# Changing an antibody Fv against a class GN sortase

The target is a class GN sortase from Gammaproteobacteria, possibly a single domain of the protein. The site is a group of β-strands and adjoining loops, where hydrophobic side chains lie among asparagines, glutamines and histidines.

Target sequence: MLINETDGVSDLQQGRAGVWLKYLGLALLLVGTSLWMKGSYIYLKAELGQYLINRAWQQSLVSGSQYKPWFWADTWPLARMEIPSQGITQIVLAGDSGQALAFGPGHTSVSAQPGADGVVVISGHRDTHFRFLQYLALDDTIIVQNWEGQHTVYRVSGMQVVNEDVLIAPNNNVRNLMLVTCWPFNSSGANSKHRFIVHAQAIDKSL

The binder is an antibody Fv, made of heavy (VH) and light (VL) variable domains.

Starting sequence: VH: EVTLKESGPALVKPTQTLTLTCTFSGFSESPEQISFGWIRQPPGKALEWLANIIFSYLLHYNPSLKNRLTISKDTSKNQVVLTMTNMDPVDTATYYCARLDRGVLDVWGQGTMVTVSS VL: DIQMTQSPSSLSASVGDRVTITCLASEDISNKLAWYQQKPGKAPKLLIYAASTLQSGVPSRFSGSGSGTDYTLTISSLQPEDFATYYCQQYAITPWTFGGGTKVEIK

Modelled complex:
């Protein structure tokens, strides 16, 4: 038996290289599968979240009571906002926490409730739910339906950019809406110290 | 026609608090829905923005003066009030109130001269 | 803060002259610029807003132009009542800031 040791060593090196390539391939597959599963989970969670939020909103309208979209939620649907000029319809959530703003515009809890006298303040992210604010014009219509099913029609009366250090004084003698987001709209930076504010005033009494 | 008239003391001593009143009239809108600003001009110098009240609930102050300024509106009296604490001779200026419409100061009062000296 | 640099600081001109005043912003102000005229002992008067829109009641010899950071007020044919100090102002971002002014005097 005249087996060349060089051939045997070459076969063994080829076999060890093949084993390492298989382990490397399996590791890459596991990493890729894990990343794909993470992305799919995030997407499905967002879609389910929107479905549950819309369902909770419909239940609120039927019952006249507020419903959480899931039992551990720190927010719930509070109003439906419609901007016909932009083709926008959004569910406004209670509070402006990071979780609430991830799913929609958030109502600032210390401000007037939708449909009440005072100033209703609603916040949203400039790159998602409130990106359309940059295209609003004076006299554009904003329609807000509260959880009791009542509509308030607002007309855009002003827009401005301010530093984040602005003060809001309580005032129950107006029926106004403020839509607030970060500014500028075209910046990707987290360093925004400025806010873009849209002011709107109610043009009818709630009937 | 919208008219604005500033009133207040012509002479203030250093460290005292200045209170200026702007009386407005001739508007068709609700007083609650009219926005105002205060601007000053030292003698022979450029204009300086002081504060705004947007509608009746959004307050802005010049950051260099914000610890010294308070703006308010009394719609029952058709007045906008500016209070400035700890007056100094460098605050000697003509003080104007103006209507703010769509981000622009389109109607100005005649101004009131305030001198700060011992 | 947005700084407004206005030039020239003064100029002398004759009735009928074309006068041009320049205003430079330290940042893009997106046409949120106003021009005011002020006569001695008087309050400022709004001439132009949104960089180029003429205020109601202002003579058509006044015009505004520019974009971004560079803005210009032009008086096409200077009249005796136009001898005054002119200010630019940005209203894009608070704090609102004014230019240093341009005094237009009789030659």
């Amino acid at each position: 038996m005249l087996i060349n040791e060089t051939d045997g060593v070459s076969d063994l090196q080829q076999g060890r290289a093949g084993v390492w390539l298989k382990y490397l391939g399996l590791a890459l597959l596991l990493v890729g599968t894990s990343l794909w599963m993470k992305g799919s989970y995030i997407y499905l969670k967002a879609e389910l979240g929107q479905y549950l939020i819309n369902r909770a909103w419909q239940q609120s309208l039927v019952s006249g009571s507020q419903y959480k979209p899931w039992f551990w939620a720190d927010t719930w649907p509070l109003a439906r906002m419609e901007i016909p000029s932009q083709g926008i319809t959004q569910i406004v959530l209670a509070g402006d926490s990071g979780q609430a703003l991830a799913f929609g515009p958030g109502h600032t809890s210390v401000s007037a409730q939708p449909g009440a006298d005072g100033v209703v303040v609603i916040s949203g992210h400039r790159d998602t739910h409130f990106r359309f604010l940059q295209y609003l014009a004076l006299d554009d219509t904003i329609i807000v339906q509260n959880w009791e099913g009542q509509h308030t029609v607002y007309r855009v009366s002003g827009m401005q950019v301010v530093n984040e250090d602005v003060l809001i004084a309580p005032n129950n003698n107006v029926r106004n809406l403020m839509l607030v987001t970060c500014w500028p709209f075209n910046s990707s930076g987290a360093n925004s110290k400025h806010r873009f504010i849209v002011h709107a005033q109610a043009i009818d009494k709630s009937l | 026609e919208v008219t604005l008239k500033e009133s207040g003391p012509a002479l203030v001593k250093p460290t005292q608090t200045l209170t200026l009143t702007c009386t407005f009239s001739g508007f068709s809108e609700s007083p609650e829905q009219i926005s105002f600003g205060w601007i000053r001009q030292p003698p022979g110098k450029a204009l300086e923005w002081l504060a705004n009240i947007i509608f009746s609930y959004l307050l802005h102050y010049n950051p260099s003066l914000k610890n010294r300024l308070t703006i308010s509106k009394d719609t029952s009296k058709n007045q906008v009030v500016l209070t400035m604490t700890n007056m100094d001779p460098v605050d000697t200026a003509t003080y104007y109130c103006a209507r703010l419409d769509r981000g622009v100061l389109d109607v100005w009062g005649q101004g009131t001269m305030v001198t700060v000296s011992s | 803060d947005i700084q407004m640099t206005q030039s020239p600081s003064s100029l002398s001109a004759s009735v009928g002259d074309r006068v041009t005043i320049t205003c430079l912003a330290s940042e893009d102000i997106s046409n949120k610029l106003a021009w005011y005229q002020q006569k001695p002992g008087k309050a400022p008067k709004l001439l132009i807003y949104a960089a180029s829109t003429l205020q109601s009641g202002v003579p058509s010899r006044f015009s505004g132009s520019g974009s971004g950071t560079d803005y210009t007020l032009t008086i096409s044919s200077l009249q005796p009542e136009d001898f005054a100090t002119y200010y630019c102002q940005q209203y894009a971002i608070t704090p609102w800031t004014f230019g240093g002014g341009t005094k237009v005097e009789i030659k």

Numbering is sequential along each chain, and binder residues carry a VH or VL label. All structures here are predictions, and effects on binding are computed from them, not measured. Each design is compared with the parent sequence, the best one so far.

## VH Ile54Ser

VH Ile54, in CDR-H2, rests against target His199. With serine in its place, computed binding goes down. The complex cannot be modelled reliably, so the new contacts are unknown, but a small polar side chain probably covers the histidine ring poorly.

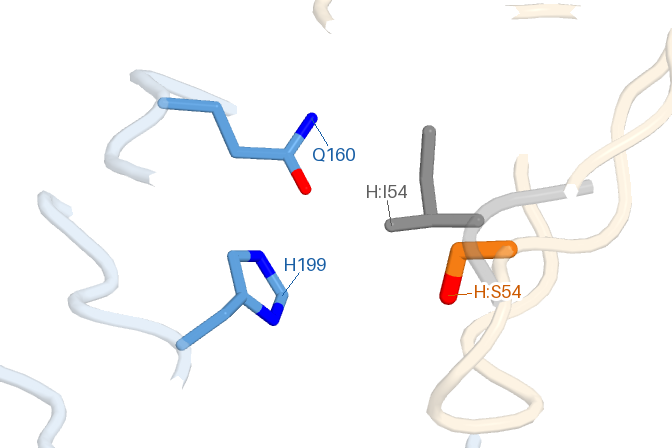
VH Ile54Ser, with the old side chain in gray, the new one in orange, and target Gln160 and His199 in blue. Only one of the repeated predictions is pictured each time, with dashes for its possible hydrogen bonds; the discussion ignores those that don't recur across predictions.

## VH Ser56His

VH Ser56, also in CDR-H2, hydrogen-bonds through its backbone to target Asn171. Histidine lowers computed binding and leaves the Fv's placement uncertain. A backbone bond needs no particular side chain, so the trouble may lie in fitting a bulky ring here.

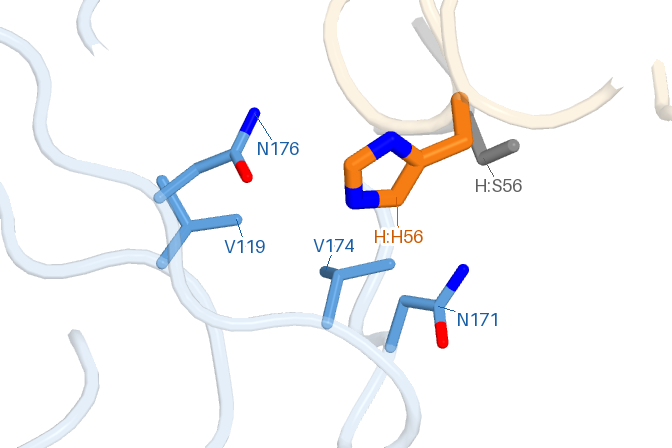
VH Ser56His beside target Val119, Asn171, Val174 and Asn176.

## VL Ile93Tyr

In CDR-L3, VL Ile93 sits against target Val161, Trp183 and His194. Computed binding falls when it becomes tyrosine. No dependable structure emerges, though this patch may suit a compact aliphatic group better than a long ring with a polar tip.

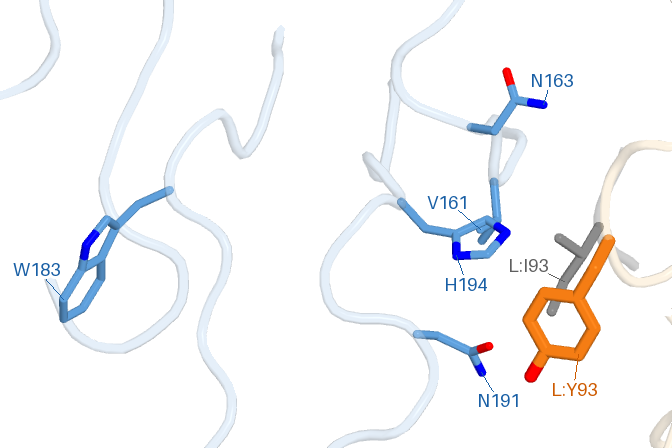
VL Ile93Tyr with target Val161, Trp183, His194 and their neighbours.

## VH Gln33Thr

VH Gln33, in CDR-H1, hydrogen-bonds to target Asn176 and lies against Gln201. The change to threonine takes computed binding down. The predicted arrangement is too uncertain to read contacts from; threonine is still polar, but may be too short to reach these partners.

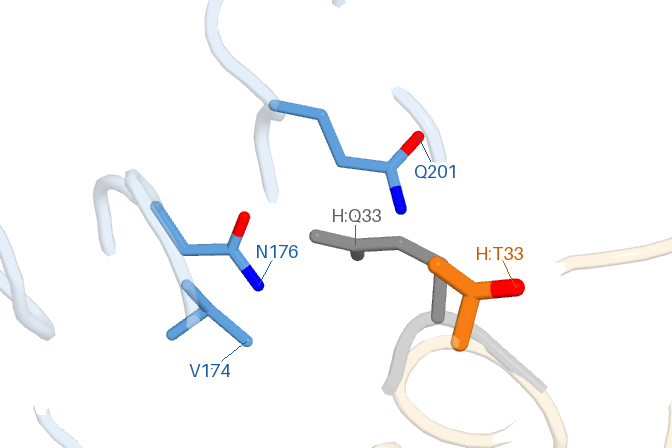
VH Gln33Thr near target Val174, Asn176 and Gln201.

## VH Phe55Leu

This design puts leucine in place of VH Phe55, another CDR-H2 residue touching target His199. Computed binding drops, and the model does not settle on a convincing complex. Since leucine is also hydrophobic, the size or flat face of the ring may be what matters.

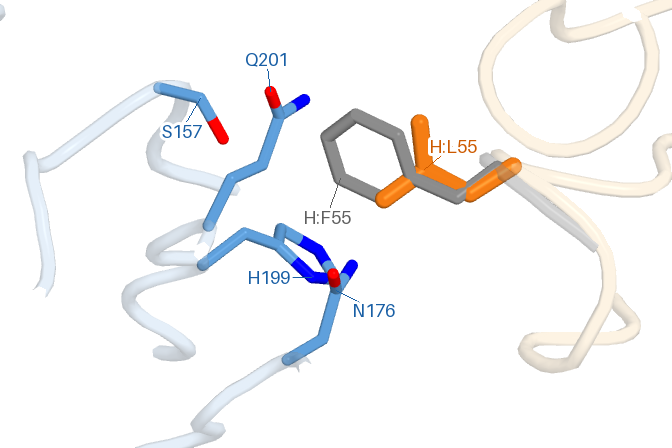
VH Phe55Leu with target Ser157, Asn176, His199 and Gln201.

## VH Leu58Ile

VH Leu58, in CDR-H2, contacts target Val166 and His199. Its isomer isoleucine gives lower computed binding, with no trustworthy picture of the interface. Volume is unchanged, which points to shape: isoleucine branches at the β-carbon, closer to the backbone.

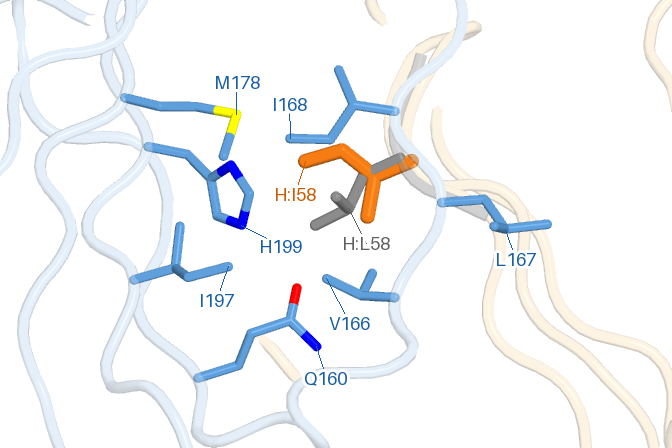
VH Leu58Ile among target residues including Val166, Met178, Ile197 and His199.

## VH Tyr57Leu

VH Tyr57 reaches from CDR-H2 to target Val119, Val174, Asn176 and Met178. It also hydrogen-bonds to Asn176 and His199, and its backbone pairs with that of Ala169. Computed binding goes down with leucine. Where the Fv then sits is unclear, but leucine lacks both the broad ring and the hydroxyl that appear to suit this partly polar pocket.

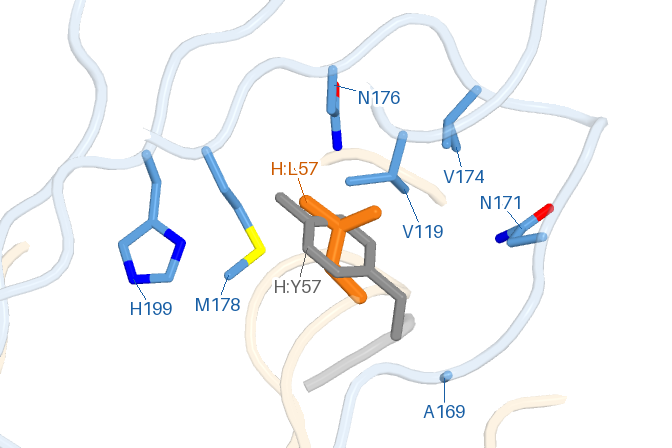
VH Tyr57Leu with target Val119, Val174, Asn176, Met178 and His199.

## VH His60Val

The parent sequence is still the starting one, in which VH His60 of CDR-H2 lies against target Val162 and Val166. Valine sends computed binding up sharply, and this design becomes the parent sequence.

VH Val60 touches the same target valines, and an aliphatic side chain plausibly matches them better than a polar imidazole. Contacts also shift elsewhere. VH Leu59 now leans on target Leu167, while VL Thr94 gains a backbone pairing with target Val161 and contact with Val162. VH Ser56 loses its bond to target Asn171, and VH Tyr61 leaves target Leu167. Part of the gain may come from this resettling.

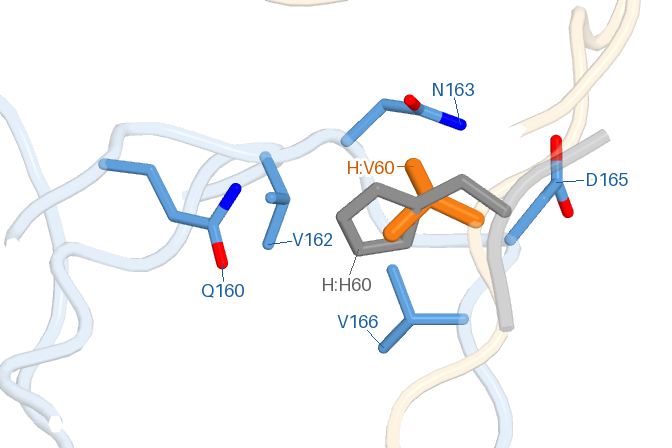
VH His60Val with target Val162, Val166 and nearby residues.

## VL Thr94Phe

Besides its contacts with target Val161 and Val162, VL Thr94 of CDR-L3 hydrogen-bonds to the backbone and side chain of target Asn163. Phenylalanine leaves computed binding about level, and the parent sequence keeps threonine.

The ring lies against target Gln160 and Val162, the hydrogen bonds disappear, and VH Val60 loses touch with target Val162. Added nonpolar contact may roughly repay these losses.

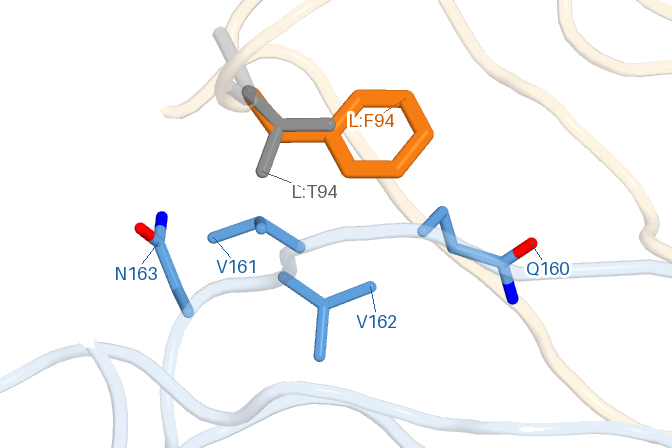
VL Thr94Phe beside target Gln160, Val161, Val162 and Asn163.

## VH Tyr57Glu

In the current parent sequence, VH Tyr57 still sits among target Val119, Val174, Asn176 and Met178, bonding to Asn176 and the Ala169 backbone. Computed binding falls steeply with glutamate.

The new residue keeps those hydrogen bonds and touches target Val119 and Met178, but no longer packs against Val174 or Asn176. VH Glu32 also loses contact with target Asn173, and VH Gln33 its bond to target Asn176. Burying a charge among hydrophobic groups is probably costly. Since leucine also fares worse, the pocket seems to favor tyrosine's large, neutral ring.

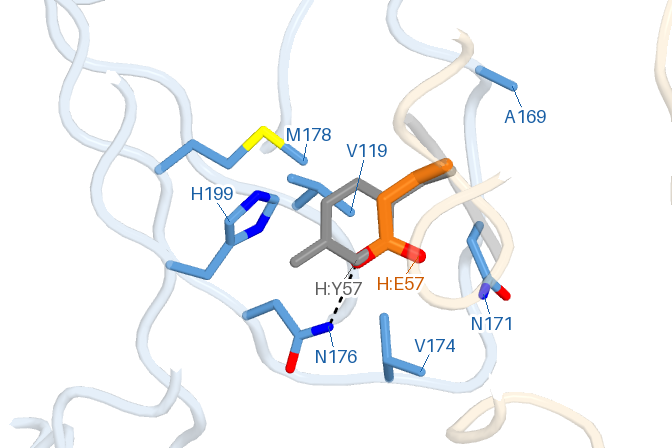
VH Tyr57Glu with target Val119, Ala169, Val174, Asn176 and Met178.

## VH Gly103Asn

VH Gly103, in CDR-H3, has no consistent contact with the target. Computed binding rises when it becomes asparagine, and the change joins VH His60Val in the parent sequence.

VH Asn103 hydrogen-bonds to the backbone of target Met159. The likely benefit is that its amide satisfies an exposed polar group on a strand, which glycine has no side chain to reach.

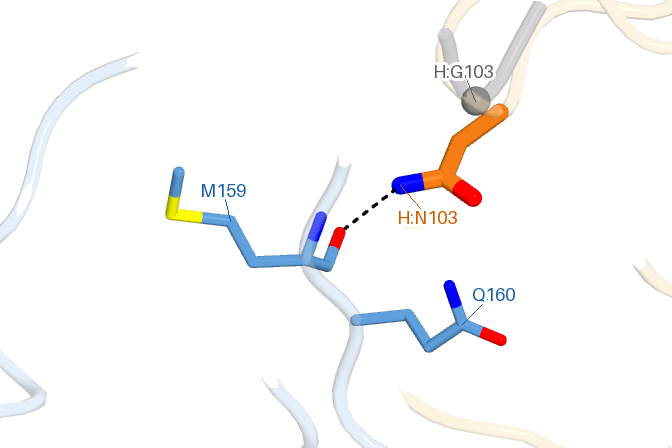
VH Gly103Asn beside target Met159 and Gln160.

## VH Leu58Val

VH Leu58 now nestles against target Val166, Ile197 and His199. Shortening it to valine brings a large drop in computed binding.

Valine touches target Met178 instead. VH Ile54 and VH Tyr57 lose, respectively, their packing and hydrogen bond with target His199, and VH Glu32 leaves target Val174. New contacts from VH Glu32 to target Asn173 and from VH Tyr57 to target Asn171 do not compensate. Both β-branched replacements do worse here, suggesting that leucine's shape and reach help seat the surrounding loop.

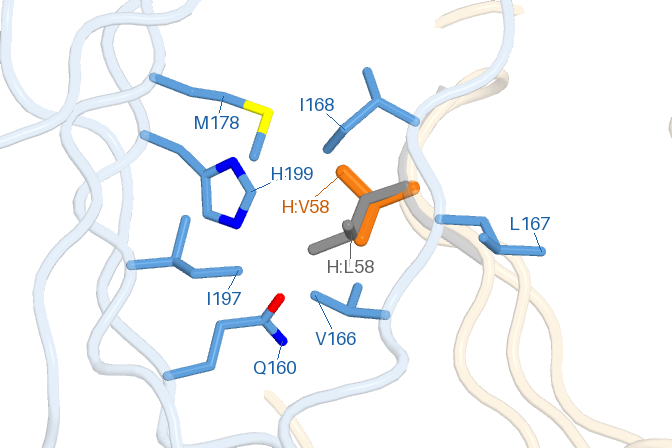
VH Leu58Val with target Val166, Met178, Ile197 and His199.

## VH Ser30Asp

VH Ser30 lies in CDR-H1 and makes no lasting contact with the target. With aspartate, computed binding goes up, so the change is carried forward. Aspartate makes no steady contact either, and the contacts therefore do not explain the gain. An effect on loop conformation or longer-range electrostatics is possible.

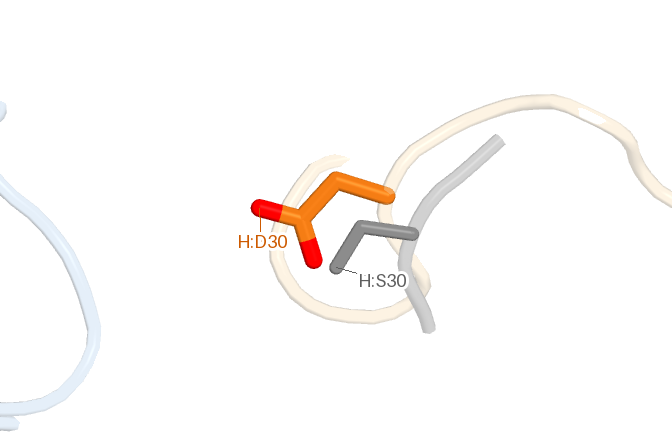
VH Ser30Asp, with no target residue close enough to draw.

## VH Leu59Val

VH Leu59, in CDR-H2, pairs its backbone with that of target Leu167 and lays its side chain on Leu167 and Ala169. Valine reduces computed binding, so leucine stays.

The backbone pairing survives, but the side-chain packing is gone. Backbone hydrogen bonds appear from VH Ser56 to target Asn171 and from VH Tyr61 to target Asp165, yet they apparently cannot replace the lost hydrophobic contact.

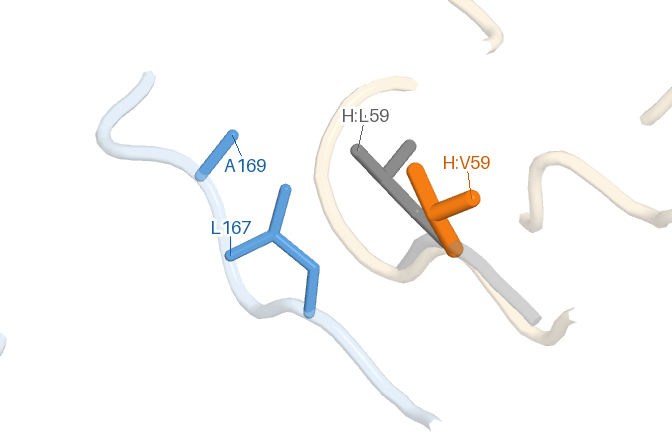
VH Leu59Val beside target Leu167 and Ala169.

## VH Ser30Asp/His60Val/Gly103Asn

The best design overall carries VH Ser30Asp/His60Val/Gly103Asn and an unchanged VL. Its computed binding is far above that of the start, and its interface is predicted with confidence.

Final sequence: VH: EVTLKESGPALVKPTQTLTLTCTFSGFSEDPEQISFGWIRQPPGKALEWLANIIFSYLLVYNPSLKNRLTISKDTSKNQVVLTMTNMDPVDTATYYCARLDRNVLDVWGQGTMVTVSS VL: DIQMTQSPSSLSASVGDRVTITCLASEDISNKLAWYQQKPGKAPKLLIYAASTLQSGVPSRFSGSGSGTDYTLTISSLQPEDFATYYCQQYAITPWTFGGGTKVEIK

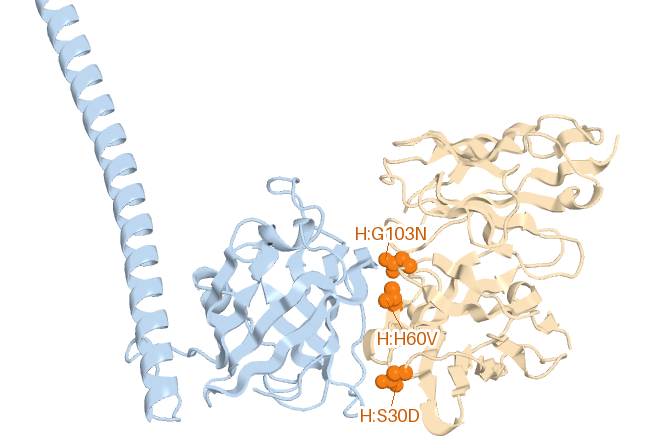
The whole final complex, with the target in pale blue, the binder in pale orange, and side chains that differ from the start as orange spheres.

## What this target wants from a binder

The predictions favor an interface built around CDR-H2. They prefer tyrosine at VH 57, in the pocket formed by target Val119, Val174, Asn176 and Met178, and leucines at VH 58 and 59. Hydrophobic VH Ile54 and aromatic VH Phe55 cover target His199, while a small aliphatic residue at VH 60 suits target Val162 and Val166.

Around this core, they favor amides that reach polar partners, at VH 33 and VH 103, and isoleucine at VL 93 against the patch around target Trp183. VL 94 accepts either threonine's hydrogen bonds or phenylalanine's packing. Aspartate is preferred to serine at VH 30, for no clear structural reason.

The predictions argue against trimming the large hydrophobic residues of CDR-H2, replacing its leucines with β-branched residues, putting a negative charge in the tyrosine pocket, or adding rings at VH 56 or VL 93.